# Mutating a minibinder against a ToxN/AbiQ family toxin

The target is a ToxN/AbiQ family toxin from a type III toxin-antitoxin system of Eubacteriales.

Target sequence: MKRLKLYRMDPTYNEYLREVDKKVPYIKNEKENRPFVGIVLSIGQVNYYAPLTSPKVKHQKMKNQIDFIKIMQGELGAINLNNMVPADAEILYEINIEALSEETKAEKDYKNLLKNQISWCNANREIIYHKAFKLYIR

Starting minibinder sequence: MRSEERRRVFRRFSLRDLRRLLRLAQAALRFIRRRRGSRRTRRVSPAWQEFIEDARAVLAEKEREEQ

Here is the predicted structure of the unmutated complex.
């Protein structure tokens, strides 16, 4: 299985997807930086990517749902597999985490959050792949 | 992945989930085609077309089975 990476979605692509499926996450305005983790499912040469949610306290106490995977029990957010979308490298842009700014505390915290999120995701790849497959295929 | 393998995967989807997957893939292809001139954009269109063709074929099978 390939290593997981984080991506940002083109806002225009997000609009196209939302026209046909309102379950696709809204990323307009302050959520334009929402990361997606992928590749969580492949069917032929078409790949799927799932949005991450933020590690907010209220969201950390959400009930477990078949379509959510809590990252470190919610401390680092969650993976929303129910809202995974098809894409490729020309539509999504890989986040170069190491190149992110550390000039402010907020930027440093954000960079560390992404590092910890992707590290957890890769340590748990089999769980993520299994749930993505089961959500649609079983 | 060969067409037959793709269709076997799609047959495991529910009718509802396959319809959603097809709608999303069609939207993705429309977006890719609108971004003309990129060599990378042109290279991915055949893969998306094959995916959509196979998903449509299986969807038609499932709709007939419900009658």
């Amino acid at each position: 299985m390939k290593r997981l990476k984080l991506y940002r979605m083109d806002p225009t692509y997000n609009e196209y997807l939302r026209e046909v499926d309102k379950k696709v996450p809204y990323i307009k305005n302050e959520k334009e930086n929402r990361p997606f983790v992928g590749i969580v499912l492949s069917i032929g040469q078409v790949n799927y990517y799932a949005p991450l949610t933020s590690p907010k306290v209220k969201h950390q106490k959400m009930k477990n749902q078949i379509d959510f995977i809590k990252i470190m029990q919610g401390e680092l957010g969650a993976i929303n597999l129910n809202n995974m979308v098809p894409a490729d490298a020309e539509i999504l842009y890989e986040i170069n985490i190491e190149a992110l700014s550390e000039e402010t505390k907020a930027e440093k915290d954000y960079k560390n959050l992404l590092k910890n999120q992707i590290s957890w995701c890769n340590a748990n790849r089999e769980i993520i792949y299994h749930k993505a497959f089961k959500l649609y295929i079983r | 992945m060969r067409s037959e393998e793709r269709r076997r995967v799609f047959r495991r989807f529910s009718l509802r989930d396959l319809r959603r997957l097809l709608r999303l893939a069609q939207a993705a292809l429309r977006f890719i085609r609108r971004r003309r001139g990129s060599r990378r954009t042109r290279r991915v269109s055949p893969a998306w077309q094959e995916f959509i063709e196979d998903a449509r074929a299986v969807l038609a099978e499932k709709e007939r089975e419900e009658q």

Every structure and outcome here is computed, and none is measured.

## L21I/W48I

Q: In the starting binder, the first baseline, Leu21 touches target Tyr48, while Trp48 lies against target Val46, Pro86 and Ala87 and hydrogen-bonds to Asp88. Should L21I/W48I go into the affinity-maturation round?

A: No; it is predicted to undermine binding severely. The candidate cannot be placed reliably on the target. Losing the broad tryptophan ring is a plausible cause, though neither mutation is tested alone.

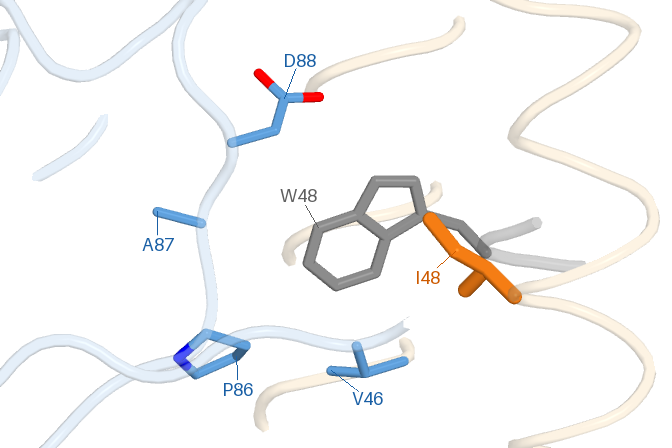
W48I, with the old side chain in gray, the new one in orange, and target Val46, Pro86, Ala87 and Asp88 in blue. Each close-up shows one of several predicted models, with close polar atoms joined by dashes; some don't hold up in repeat predictions, and the text doesn't count them.

## F31V/R35K

Q: Binder Phe31 contacts target Asp10, Thr12, Tyr13, Tyr16 and Ile91, and binder Arg35 forms a salt bridge with that aspartate. Where does F31V/R35K land relative to the baseline?

A: Below it in the predictions, with no dependable binding mode. Lysine keeps the positive charge, so suspicion falls on valine being too small for this partly aromatic patch.

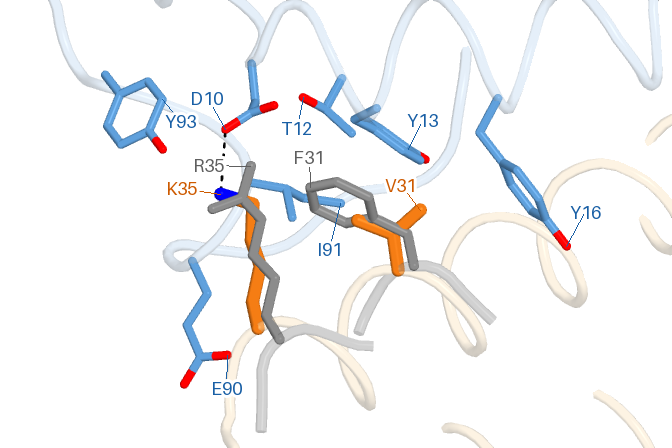
F31V/R35K near target Asp10, Thr12, Tyr13, Tyr16 and Ile91.

## F10H/S14P/L21I

Q: Binder Phe10 rests on target Ile43, binder Ser14 grazes target Tyr136, and binder Leu21 meets target Tyr48. Does F10H/S14P/L21I reduce binding?

A: Yes, modelled binding falls. Binder His10 hydrogen-bonds to target Tyr136, but the binder's Pro14 has no lasting contact and its Ile21 only brushes the surface. Binder positions 10 and 13 both leave target Ile43, suggesting that the new bond cannot repay the lost hydrophobic packing.

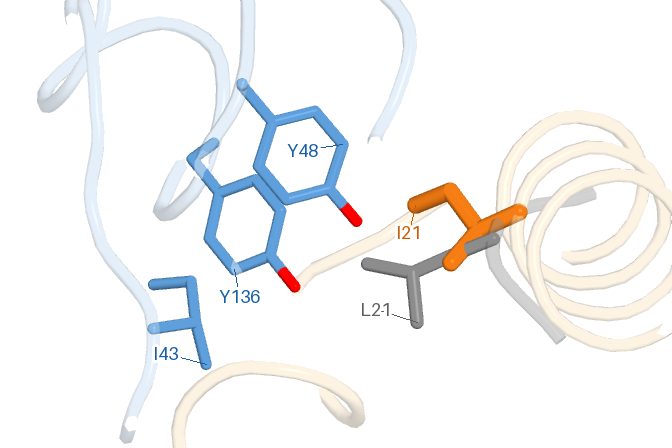
L21I beside target Ile43, Tyr48 and Tyr136.

## A28N/A47G

Q: Binder Ala28 sits against target Tyr13, and binder Ala47 against target Gln45. Is A28N/A47G predicted to improve on the baseline?

A: No, it is a large step backward, and the modelled placement becomes uncertain. Asparagine may crowd a close contact, or glycine may loosen the binder's third helix.

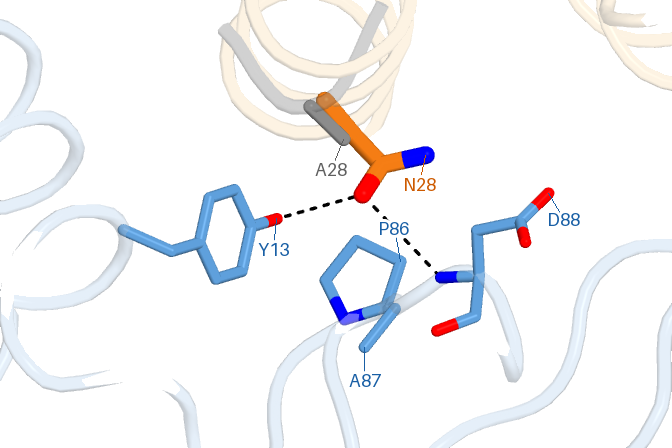
A28N near target Tyr13, Pro86, Ala87 and Asp88.

## L21Y/A28F/W48Y

Q: Binder Leu21 and Ala28 touch target Tyr48 and Tyr13 respectively, and binder Trp48 covers the patch around target Pro86. Does L21Y/A28F/W48Y do anything to binding?

A: Yes, it is predicted to weaken it. No trustworthy complex emerges, so contacts cannot explain why, although the new rings at binder positions 21 and 28 may lack room.

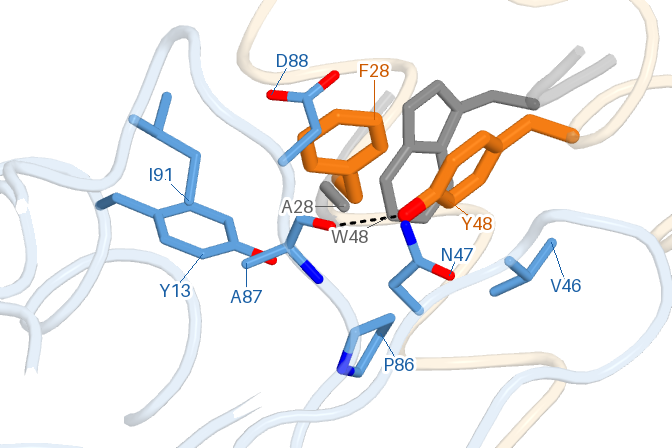
W48Y and A28F among target Tyr13, Val46, Pro86, Asp88 and Ile91.

## M1L/R20H

Q: Binder Met1 touches target Gly44, while binder Arg20 makes a salt bridge to target Asp21 and a hydrogen bond to target Tyr136. Would the binder bind better or worse after M1L/R20H?

A: Worse, by the prediction. Binder Leu1 keeps the glycine contact and His20 hydrogen-bonds to target Asp21, but the salt bridge and the bond to target Tyr136 disappear. Histidine, shorter and mostly uncharged, is probably a poor substitute for arginine here.

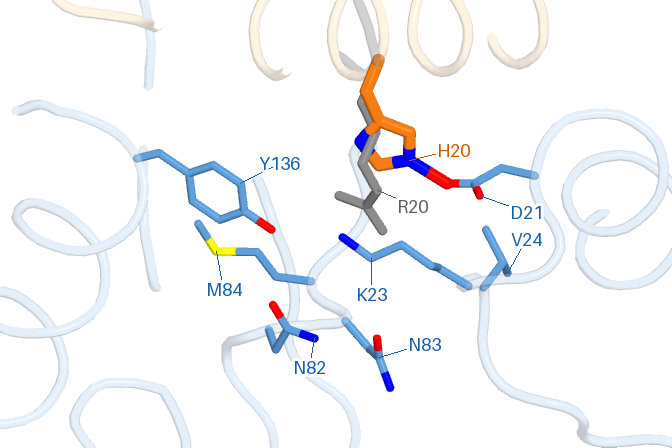
R20H with target Asp21, Lys23, Asn82 and Tyr136.

## F13M/R23W/F51L

Q: Binder Phe13 contacts target Ile43, Tyr136 and Ile137; binder Arg23 hydrogen-bonds to the backbone of target Val20; and binder Phe51 contacts target Ile43, Val46 and Tyr48. Should F13M/R23W/F51L go forward?

A: No; it is expected to undermine binding. Binder Met13 loses target Ile43, binder Trp23 touches target Val20 without the hydrogen bond, and binder Leu51 loses target Tyr48. These losses may add up.

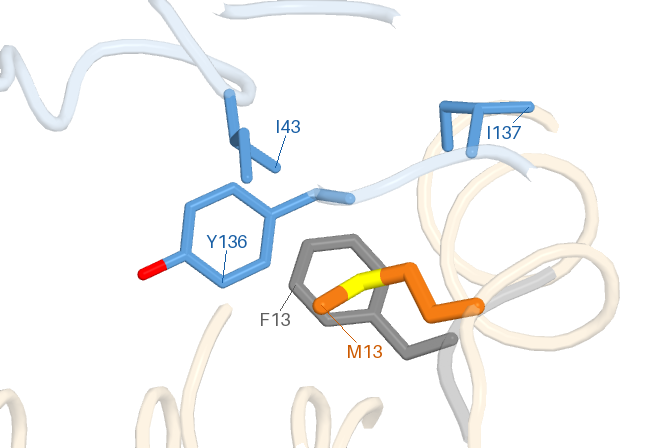
F13M beside target Ile43, Tyr136 and Ile137.

## R12Q/D17N/R40S

Q: Binder Arg12 leans on target Phe133 and Ile137, binder Asp17 on target Tyr136, and binder Arg40 on target Glu90. Where does R12Q/D17N/R40S land relative to the baseline?

A: Above it in the predictions, so it becomes the baseline. Binder Asn17 hydrogen-bonds to the target backbone at Leu135, Tyr136 and Arg138, and binder Ser14 gains bonds to the same stretch. The binder's Gln12 and Ser40 make little contact. Unlike aspartate, asparagine can donate hydrogen bonds to backbone carbonyls, which may explain the gain, though no candidate isolates it.

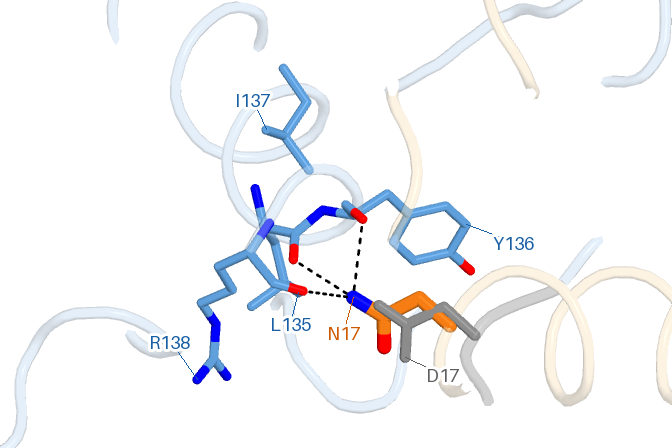
D17N alongside target Leu135, Tyr136, Ile137 and Arg138.

## R23K

Q: Binder Arg23 touches target Val20, bonds to its backbone and now forms a salt bridge with target Asp21. Does R23K reduce binding?

A: No, predicted binding holds about level, and the baseline keeps arginine. Lysine preserves both interactions with target Val20 but drops the salt bridge, which therefore seems dispensable.

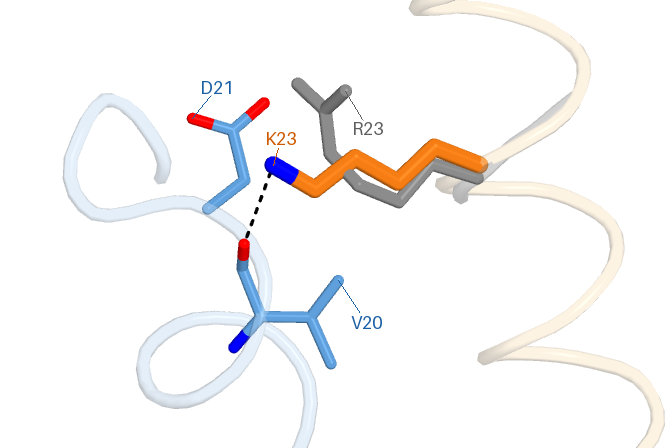
R23K next to target Val20 and Asp21.

## M1Y/F31L/I32T

Q: Binder Met1 meets target Gly44; binder Phe31 meets target Thr12, Tyr13, Tyr16 and Ile91; and binder Ile32 meets target Asp88. Is M1Y/F31L/I32T predicted to be an improvement?

A: No, it is a major setback, with no reliable placement on the target. As with F31V, removing the ring may be costly, but the accompanying mutations could also be responsible.

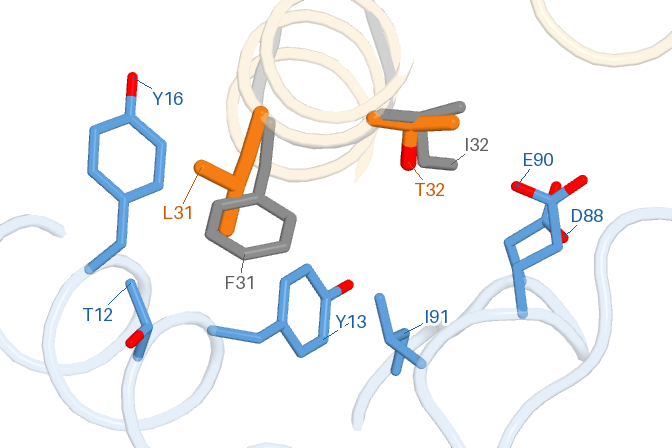
F31L/I32T near target Thr12, Tyr13, Tyr16, Asp88 and Ile91.

## F13Y

Q: Binder Phe13, in the loop after the first helix, now contacts target Ile43, Phe133 and Tyr136. Does F13Y do anything to binding at all?

A: Yes, it strengthens predicted binding and joins the baseline. Binder Tyr13 keeps target Ile43 and Tyr136 and trades Phe133 for Ile137. Its hydroxyl shows no hydrogen bond to the target, so the contacts leave the gain largely unexplained.

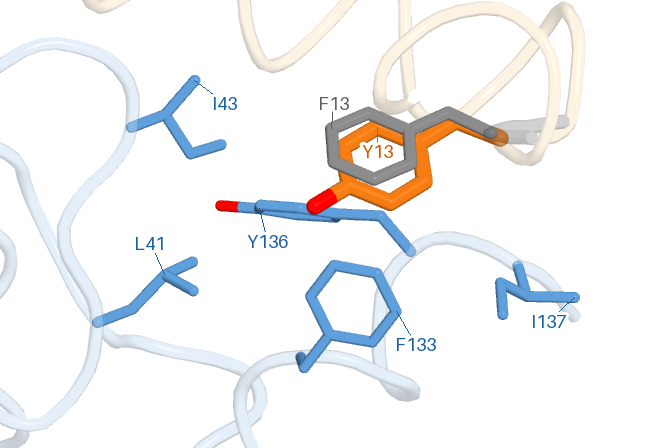
F13Y among target Leu41, Ile43, Phe133, Tyr136 and Ile137.

## V9I/A47I

Q: Binder Val9 rests on target Phe133, while binder Ala47 only skims target Gly44, Gln45 and Val46. Would the binder bind better or worse after V9I/A47I?

A: Better, as modelled, and both mutations enter the baseline. Binder Ile9 stays on target Phe133, and binder Ile47 settles against target Gln45. The larger hydrophobic side chains probably fill spare space, though their separate contributions are unknown.

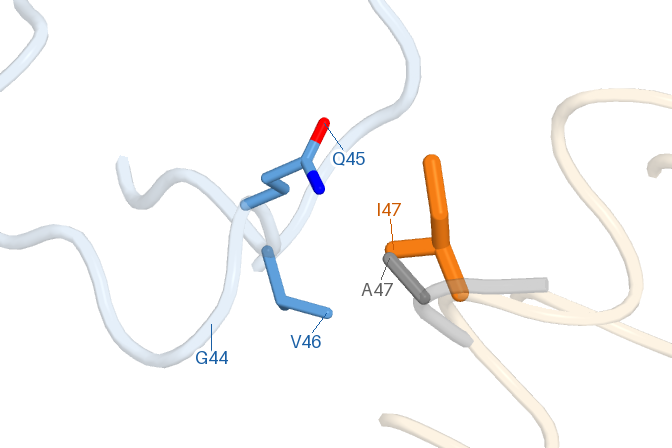
A47I beside target Gly44, Gln45 and Val46.

## M1E/R6L/Y13F

Q: Binder Met1, Arg6 and Tyr13 all touch target Ile43, with the methionine also reaching target Gly44 and the tyrosine reaching target Tyr136 and Ile137. Should M1E/R6L/Y13F go into affinity maturation?

A: No; computed binding suffers. Binder Glu1 makes no stable contact, while its Leu6 and Phe13 still reach target Ile43. Undoing F13Y probably hurts, as may exchanging a hydrophobic methionine for a charge.

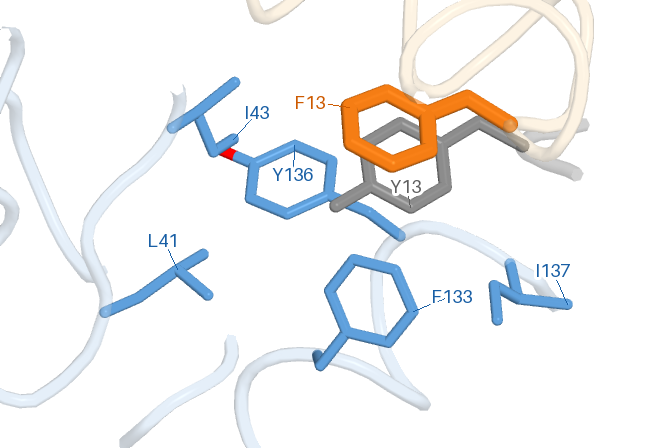
Y13F with target Ile43, Phe133, Tyr136 and Ile137.

## M1Q/Y13F/W48F

Q: Binder Met1 and Tyr13 share target Ile43, and binder Trp48 covers target Val46, Pro86 and Ala87. Where does M1Q/Y13F/W48F land against the baseline?

A: It is predicted to fall below it. Binder Gln1 disengages, while its Phe13 and Phe48 retain their predecessors' partners. This candidate also gives up both the methionine and the tyrosine, so the smaller ring at binder position 48 cannot be singled out.

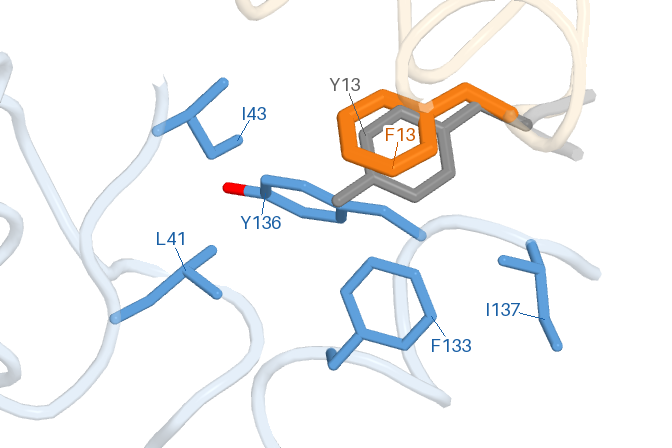
Y13F near target Leu41, Ile43, Phe133, Tyr136 and Ile137.

## S14A

Q: The backbone of binder loop residue Ser14 hydrogen-bonds to the backbone of target Tyr136. Does S14A reduce binding?

A: Yes, predicted binding drops sharply, and no convincing complex remains. Alanine could make the same backbone bond, so that contact does not explain the result. The serine hydroxyl may instead shape the loop or cap the following helix.

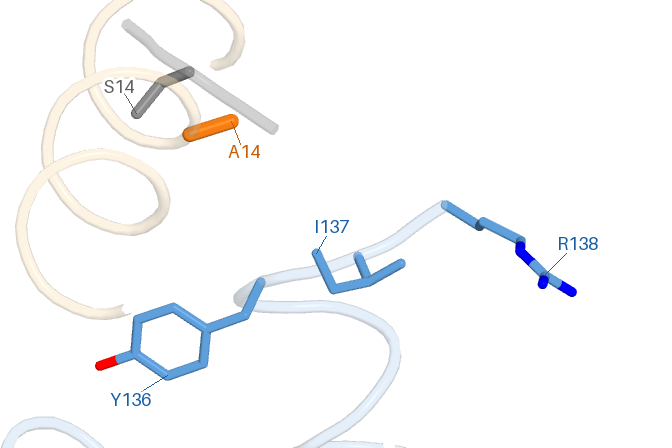
S14A alongside target Tyr136, Ile137 and Arg138.

## A28R/V44T/W48F

Q: Binder Ala28 touches target Tyr13, binder Val44 grazes target Asp88, and binder Trp48 covers target Val46, Pro86 and Ala87. Is A28R/V44T/W48F predicted to improve on the baseline?

A: No, it is a step backward. Binder Arg28 adds contact with target Ile91 and a salt bridge to target Asp88, which binder Thr44 still only brushes. Binder Phe48 loses target Ala87, and the binder's Leu24 and Ile32 each lose a contact. The packing may be worth more than the new charge pair.

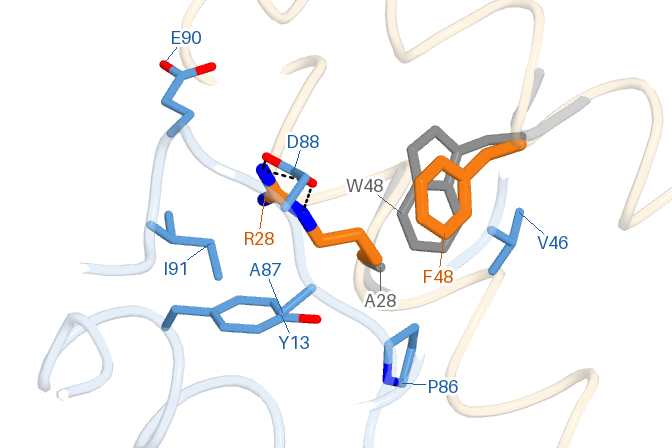
W48F and A28R among target Tyr13, Val46, Pro86, Ala87 and Asp88.

## A28R

Q: Binder Ala28, in the second helix, lies against target Tyr13. Does A28R alone do anything to binding?

A: Yes, it weakens modelled binding. The salt bridge to target Asp88 forms again, but binder Leu24 loses target Leu17 and binder Ile32 loses target Asp88. A long side chain seems to disturb its neighbors, consistent with the setbacks in candidates carrying asparagine or phenylalanine here.

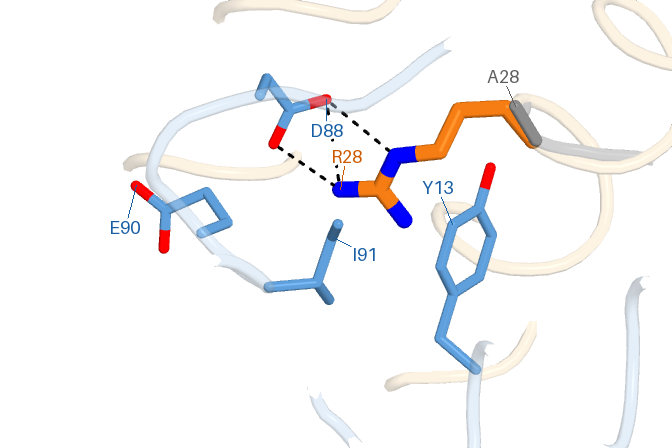
A28R with target Tyr13, Asp88, Glu90 and Ile91.

## A28R/F51Q

Q: Binder Ala28 meets target Tyr13, and binder Phe51 spans target Ile43, Val46 and Tyr48. Would the binder bind better or worse after A28R/F51Q?

A: Worse, according to the prediction. Binder Arg28 repeats its salt bridge, while binder Gln51 hydrogen-bonds to the backbone of target Ile43 and keeps target Val46 but loses Tyr48. Glutamine may suit this hydrophobic patch poorly, yet A28R is unfavorable alone, so the cost of F51Q is unclear.

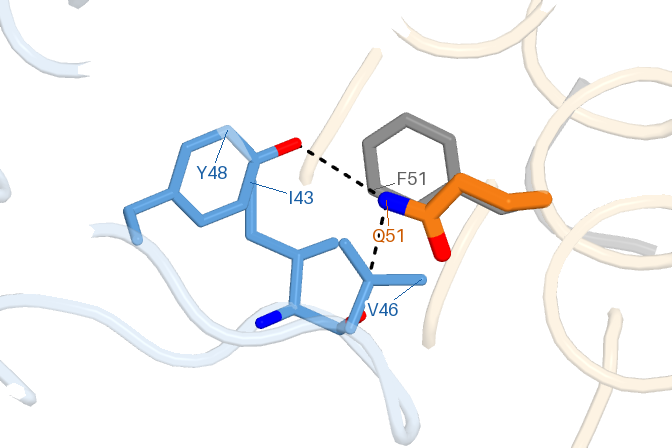
F51Q beside target Ile43, Val46 and Tyr48.

## The final design: V9I/R12Q/F13Y/D17N/R40S/A47I

The best design is the baseline reached with V9I/A47I. It is predicted to be far better than the start, and its interface is modelled with confidence.

Final sequence: MRSEERRRIFRQYSLRNLRRLLRLAQAALRFIRRRRGSRSTRRVSPIWQEFIEDARAVLAEKEREEQ

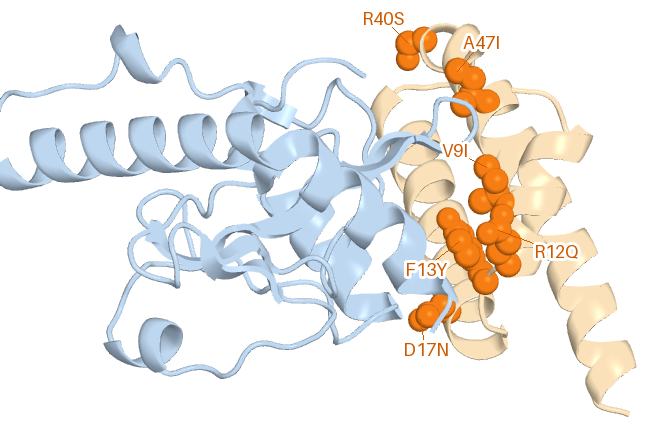
The final complex, with the target in pale blue, the binder in pale orange and the side chains that differ from the start as orange spheres.

## What this target wants from a binder

The predictions favor hydrophobic cover over target Ile43, Phe133, Tyr136 and Ile137, supplied by binder Met1, Ile9, Phe10 and Tyr13, with tyrosine preferred to phenylalanine at position 13. Nearby, they favor hydrogen bonds to the target backbone around Tyr136, with serine at binder position 14 and probably a neutral amide at 17.

In the binder's second helix, the favored design pairs Arg20 with target Asp21, accepts arginine or lysine at position 23, and keeps a small alanine at 28. Binder Phe31 sets an aromatic ring against target Tyr13 and Tyr16. In the third helix, binder Ile47 meets target Gln45, while the large rings of binder Trp48 and Phe51 cover the surface around target Val46.

The predictions argue most directly against S14A and A28R. Candidates that shrink the binder's aromatic contacts or replace its Met1, Arg20 or Leu21 also fare worse, though always with several mutations at once. An added salt bridge or hydrogen bond is not favored where it comes with the loss of several existing packing contacts.